The binder covered a mostly helical surface of the target, a DUF47 domain-containing protein from unclassified Acidobacteriota. This surface ran from a cluster of acidic side chains to a hydrophobic patch beside a short loop. All structures and changes in binding described here were computational predictions, not measurements.

Target sequence: MGLSSIVRFLLPRDDKFLNSFEQAADNLKKAGELYVRLSKVNSRVELIGLRDEIKRLEHIGDELTHKIFEDLNLSFITPFDREDIYELAKGIDDVLDLIDHVADLLVLYQIDKLENDVALLLTVASRAIEEIHQSVRLLRQMNYNSVREHIVRVHEMENEGDRLYRLFMGKLFGEQKDAILLLKYNSLFNEMEHAIDKCEDLMNSIESIMLKNA

Starting 68-residue minibinder: QPAAFSSEEKKRLRALNRRAVDALIEEIDDQGSPAFKRLLAMFRQYGSFDPSDLDRFEDFLDDYEAER

In the starting model, the binder's first helix placed Lys10 and Arg14 against the acidic cluster, Asn17 against the target's Asn186 and Asn190, and Val21 and Leu24 against its Leu183. The second helix met the target's Phe173 through Phe43 and Arg44. Each step applied substitutions to the binder and was compared with the current lead, initially the starting design.

Step 1 introduced L40P, and predicted affinity fell. Leu40, in the second helix, had only grazed the target's Ala179 and Leu182, yet the variant could not be placed reliably. Proline lacks a backbone NH and probably disturbed the helix carrying Phe43 and Arg44.

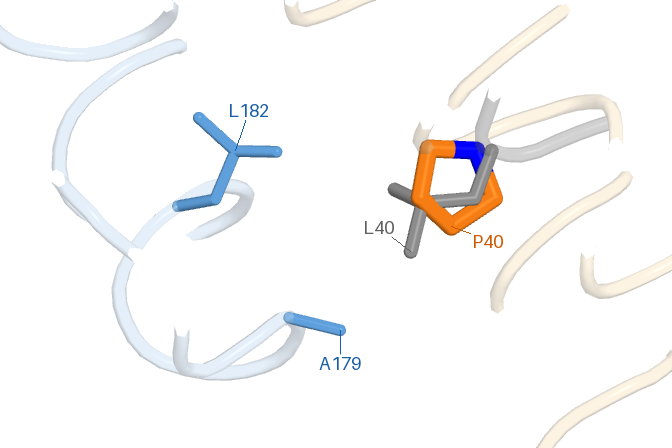
L40P overlaid on the earlier pose near Ala179 and Leu182, with the old side chain gray, the new one orange and target residues blue. Each close-up shows one of several predicted models, with close polar atoms joined by dashes; a bond that most other predictions lack is treated as absent in the text.

In step 2, F43N was strongly disfavored by the calculation. Phe43 had rested against the target's Phe173, and no dependable binding mode emerged with asparagine. A small polar amide was presumably a poor replacement for a ring on this hydrophobic patch.

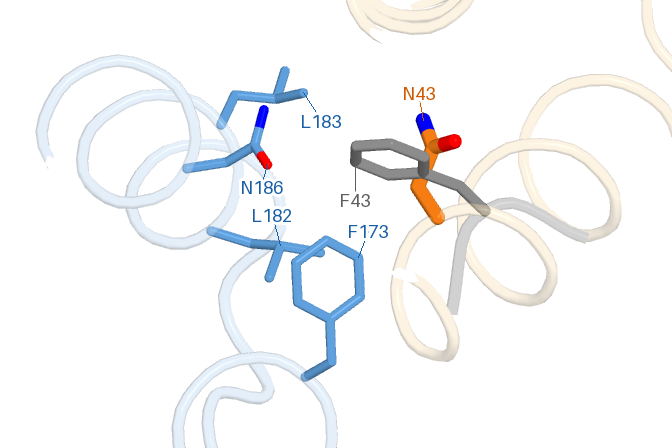
F43N overlaid on the earlier pose, with the target's Phe173, Leu182, Leu183 and Asn186.

R14K, in step 3, underperformed in silico. Arg14 had formed salt bridges with the target's Glu193 and Asp197 and lain against His194. Lysine kept the charge but left the placement uncertain, suggesting that arginine's reach or shape also mattered in this setting.

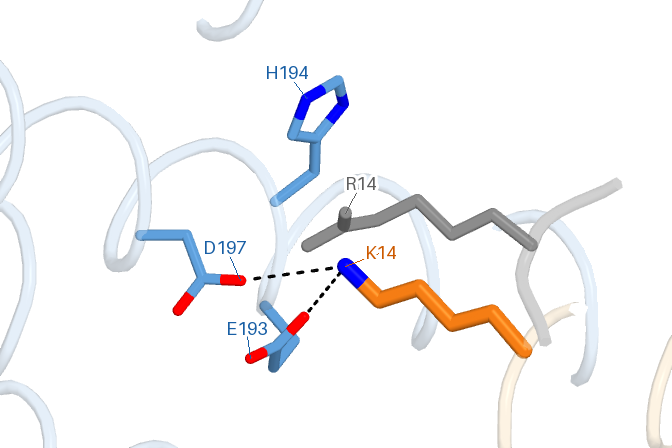
R14K beside the target's Glu193, His194 and Asp197.

Step 4 made A3S, and predicted affinity was essentially unchanged. Ala3, in the N-terminal loop, had hydrogen-bonded through its backbone to the target's Arg166, whereas serine made no lasting contact. That bond appeared dispensable, and the lead stayed as it was.

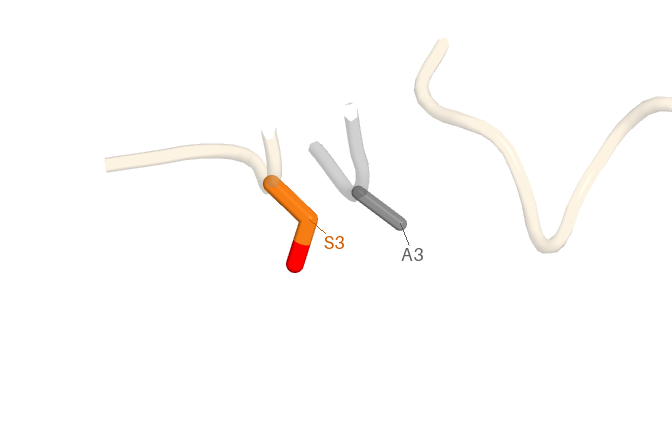
A3S, with no target residue near enough to be drawn.

With Q31Y, step 5 gave a much poorer predicted binder. Gln31, in the loop after the first helix, had just brushed the target's Ala179. The variant's position was unresolved, so crowding by the aromatic ring remained only a possible cause.

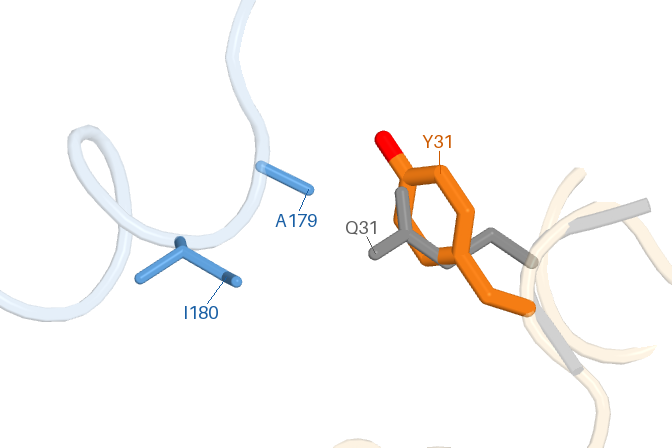
Q31Y overlaid on the earlier pose near the target's Ala179 and Ile180.

Step 6 introduced V21A, and predicted affinity rose sharply. Val21 had pressed against the target's Leu183, while alanine made only light contact with Leu183 and Asn186. The smaller side chain may have let the first helix settle more comfortably, and alanine also suits helices better than β-branched valine. This variant became the current lead.

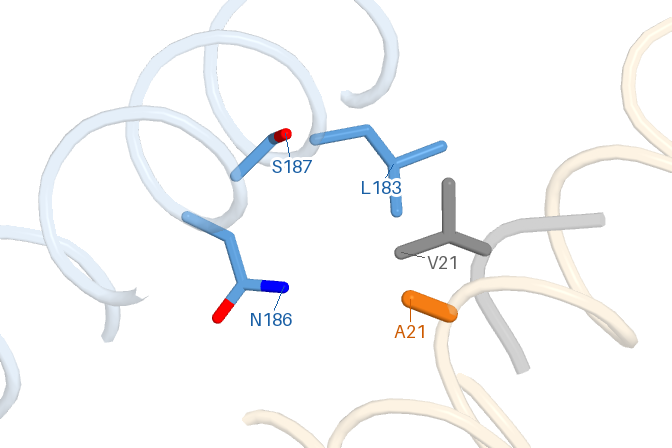
V21A beside the target's Leu183, Asn186 and Ser187.

In step 7, I28F underperformed by a wide margin in silico. Ile28, just past the first helix, had sat against the target's Ile180, and phenylalanine reached Ala179 as well. The added contact did not explain the loss, although the rigid ring may have fitted this edge poorly.

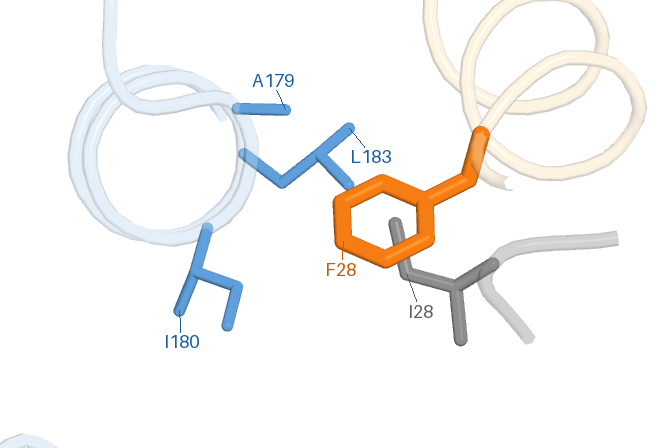
I28F with the target's Ala179, Ile180 and Leu183.

S7R, in step 8, was neither favored nor disfavored by the calculation. Ser7, early in the first helix, had no persistent partner, whereas arginine formed salt bridges with the target's Asp197, Glu200 and Asp201. Such exposed ion pairs may barely repay the cost of shedding water. The substitution was not retained.

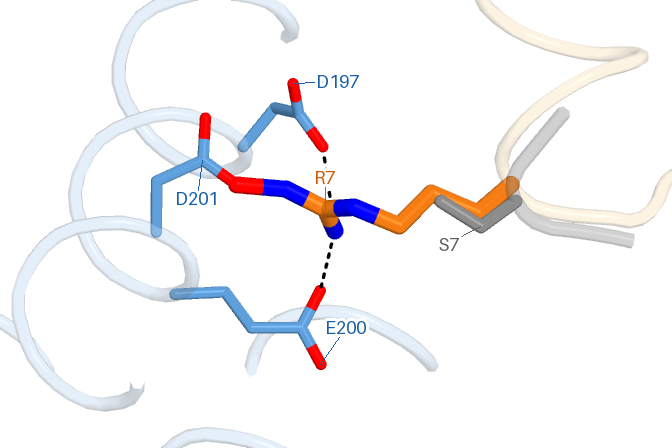
S7R facing the target's Asp197, Glu200 and Asp201.

Step 9 made R14M, and predicted affinity fell steeply. In the current lead, Arg14 paired with the target's Asp197. Methionine could not supply that salt bridge, and no reliable complex was obtained, consistent with this lead depending on the charge.

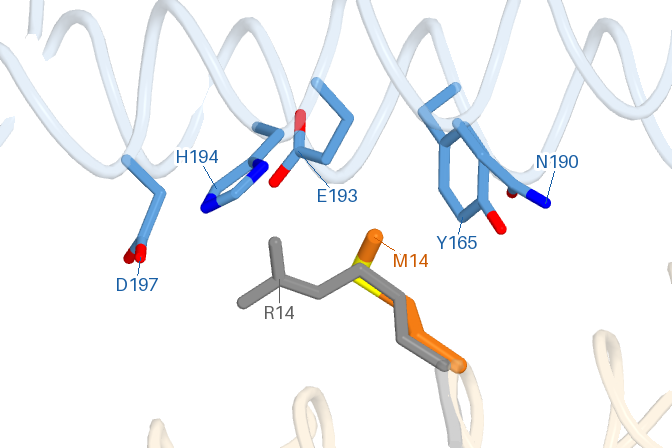
R14M among the target's Tyr165, Asn190, Glu193, His194 and Asp197.

Step 10 combined F5L, N17E, F43L and R44E, which were heavily disfavored by the calculation. Phe5 and Phe43 had lain against the target's Arg166 and Phe173, Asn17 had hydrogen-bonded to Asn186 and Asn190, and Arg44 to the backbone of Phe173 and Gln176. The variant had no well-defined placement. Lost rings and added negative charge near an acidic surface were both plausible causes, but could not be separated.

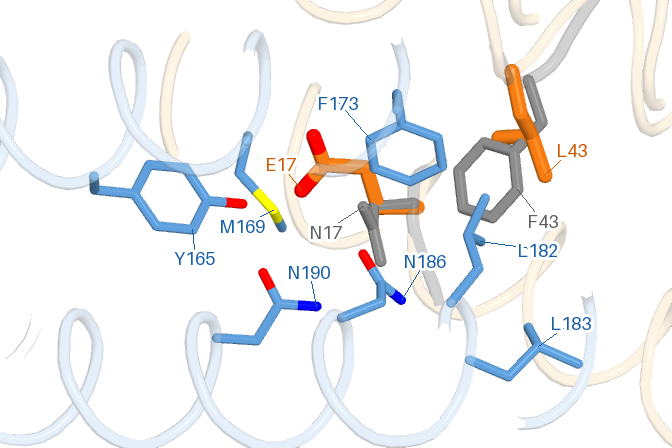
N17E and F43L overlaid on the earlier pose, with target residues including Phe173, Asn186 and Asn190.

F5E, L24V, I25Y and Q31F together made a far poorer predicted binder in step 11. Phe5 had covered the target's Arg166 and Leu24 its Leu183, while Ile25 and Gln31 had skimmed Leu183 and Ala179. With the binding mode uncertain, no single substitution could be blamed, although Q31F echoed the aromatic substitution of step 5.

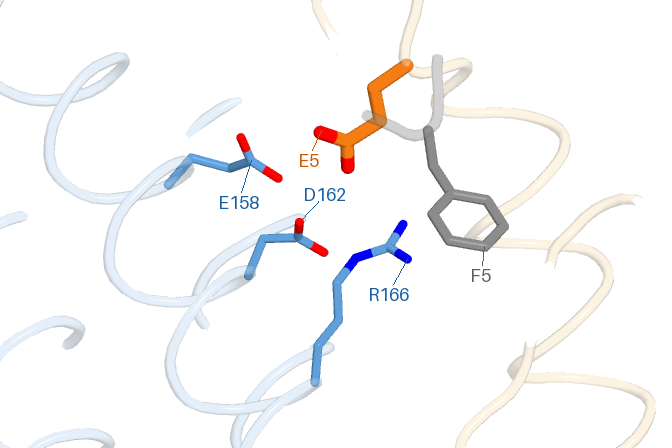
F5E near the target's Glu158, Asp162 and Arg166.

In step 12, K10N and R14Q were introduced, and predicted affinity dropped substantially. Lys10 had paired with the target's Glu158 and lain against Asp162, and Arg14 had paired with Asp197. The neutral amides yielded no trustworthy placement, probably because the first helix had lost much of its attraction to the acidic cluster.

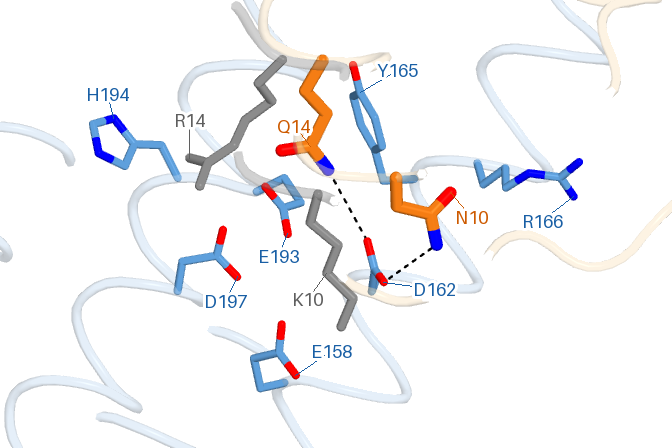
K10N and R14Q with target residues including Glu158, Asp162 and Asp197.

Step 13 paired A3K with N17Q and markedly underperformed in silico. Ala3 had only a glancing contact with the target's Arg166, whereas Asn17 had hydrogen-bonded to Asn186 and Asn190. The variant could not be positioned with confidence. Glutamine's extra length may have misaligned those bonds, or lysine may have been repelled by Arg166.

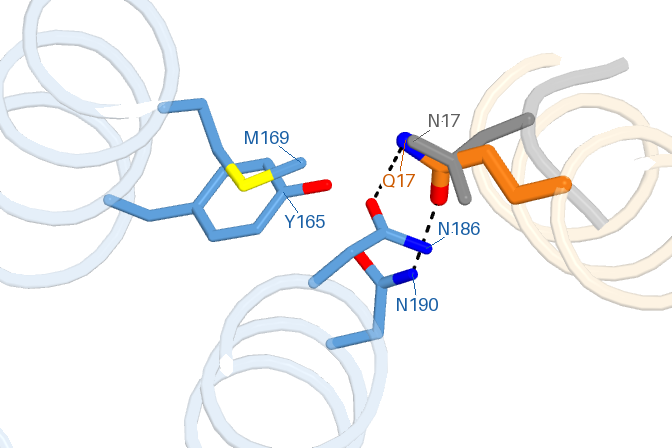
N17Q near the target's Tyr165, Met169, Asn186 and Asn190.

R44M and F49Y, in step 14, produced a much poorer predicted binder. Arg44 had hydrogen-bonded to the target backbone at Phe173 and Gln176, while Phe49, in a loop, had no regular contact. No clear binding mode remained. The methionine side chain's inability to make those bonds was the likelier cause, though it was not isolated.

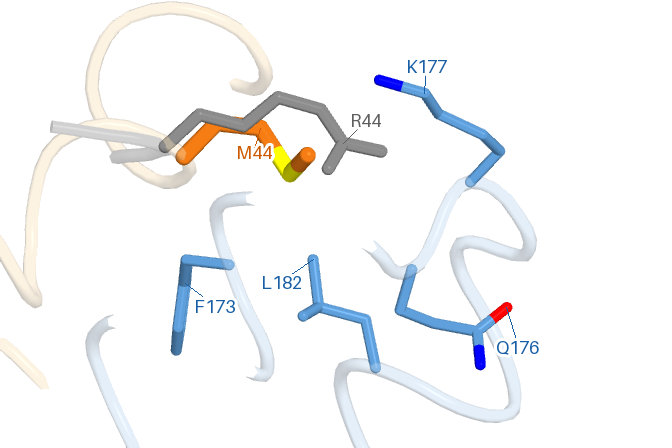
R44M beside the target's Phe173, Gln176, Lys177 and Leu182.

Step 15 combined A3V, S7R, R14M and M42V, and predicted affinity rose. Arg7 formed salt bridges with the target's Glu200 and Asp201. Met14 gave up arginine's bridge to Asp197 and lay along Asn190, Glu193 and His194, while the binder's Lys10 gained bridges to Glu193 and Asp197. Neither Val3 nor Val42 engaged the target consistently.

Alone, S7R had been neutral and R14M strongly disfavored. Arg7 and Lys10 may here have taken over the charge pairing, freeing position 14 for nonpolar contact, but contributions from the valines could not be excluded. All four substitutions entered the current lead.

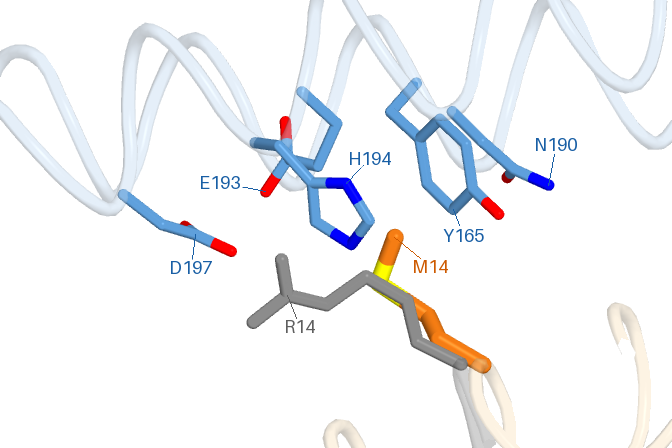
R14M with the target's Tyr165, Asn190, Glu193, His194 and Asp197.

In step 16, R7S, A21T, G32D and D50G were strongly disfavored by the calculation. Ser7 lost the bridges to the target's Glu200 and Asp201, Thr21 hydrogen-bonded to Asn186, and positions 32 and 50 still had no stable contacts. Elsewhere, the binder's Ile25, Ile28 and Tyr46 gained contacts, but Lys10 lost a bridge to Asp162 and Arg44 its bonds to the Gln176 and Lys177 backbone. The result fitted, without proving, a need for Arg7 alongside Met14 and a penalty for β-branching at position 21.

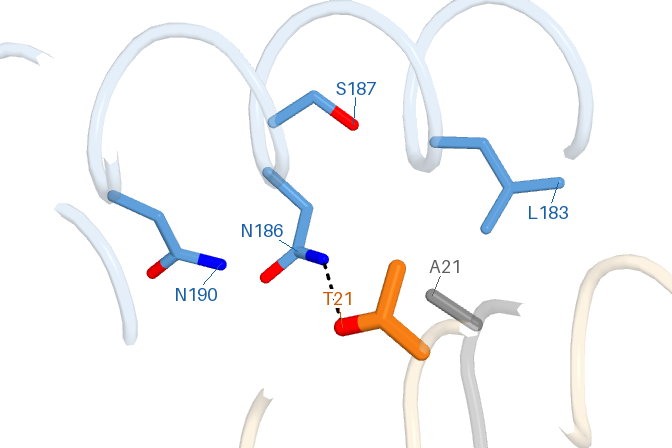
A21T beside the target's Leu183, Asn186, Ser187 and Asn190.

Step 17 made I28W, and predicted affinity fell sharply. Ile28 had rested on the target's Ile180, and the tryptophan variant could not be placed reliably. Together with I28F, this suggested that the site did not accommodate aromatic bulk.

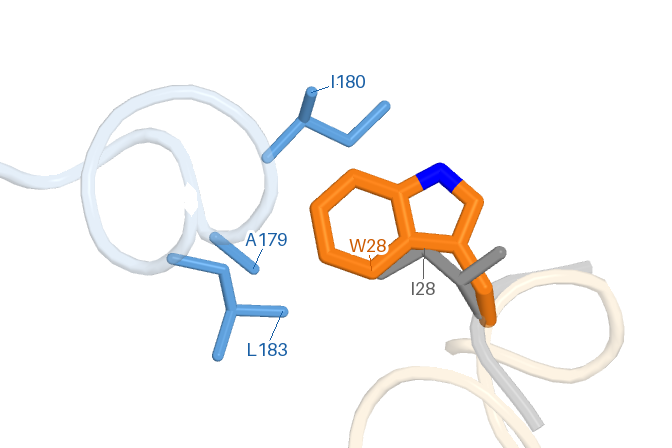
I28W overlaid on the earlier pose near the target's Ala179, Ile180 and Leu183.

With Y46Q and R56G, step 18 outperformed the current lead in silico. Tyr46, in the second helix, had hydrogen-bonded to the target's Tyr165 and contacted Met169 and Phe173, of which glutamine kept only Phe173. Position 56, in the third helix, had no steady partner before or after. The binder's Phe43 gained contacts with Leu182 and Leu183, perhaps because a slimmer neighbor let it settle deeper, though the two substitutions were not tested separately. Both were kept.

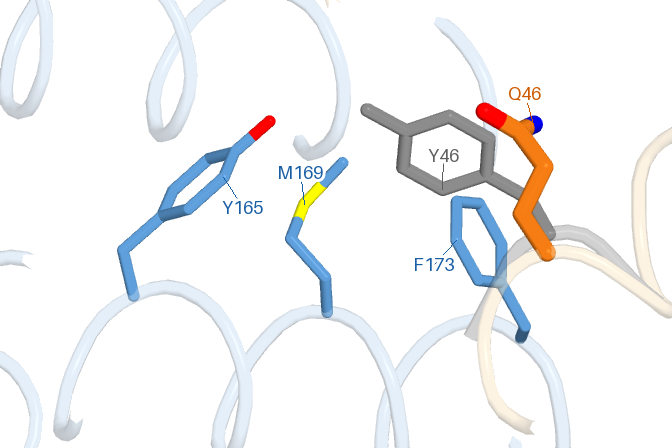
Y46Q with the target's Tyr165, Met169 and Phe173.

The best design overall carried A3V, S7R, R14M, V21A, M42V, Y46Q and R56G. It was a far better predicted binder than the starting design, with a confidently modelled interface.

Final sequence: QPVAFSREEKKRLMALNRRAADALIEEIDDQGSPAFKRLLAVFRQQGSFDPSDLDGFEDFLDDYEAER

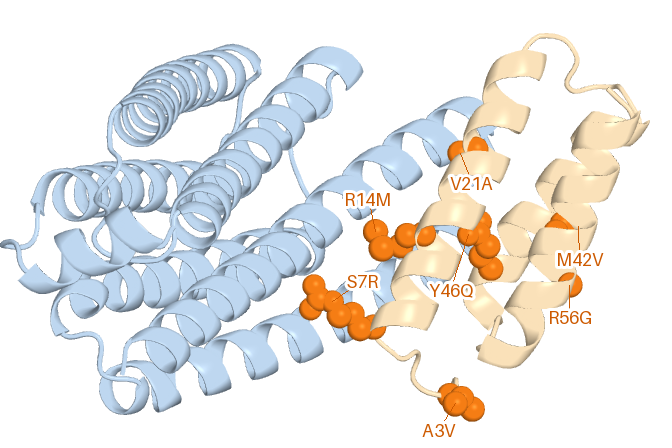
The final complex, with the target pale blue, the binder pale orange and side chains that differ from the start as orange spheres.

Overall, the predictions favored positive charge on the binder facing the target's acidic cluster, with Lys10 toward Glu158, Asp162, Glu193 and Asp197, and Arg7 toward Glu200 and Asp201. Methionine at position 14 was favored only in a combination that included Arg7. The best design also kept Phe5 against the target's Arg166 and the short amide of Asn17 against Asn186 and Asn190.

At the hydrophobic patch, the calculation preferred a small alanine at position 21 and an aromatic Phe43 against the target's Phe173, Leu182 and Leu183. Aliphatic Leu24 and Ile28 covered Leu183 and Ile180, Arg44 hydrogen-bonded to the backbone at Phe173 and the adjacent loop, and glutamine sufficed at position 46. The predictions argued against aromatic residues at positions 28 and 31, proline in the second helix, and removing positive charge from the first helix without replacing it. Additional contacts alone did not assure higher predicted affinity.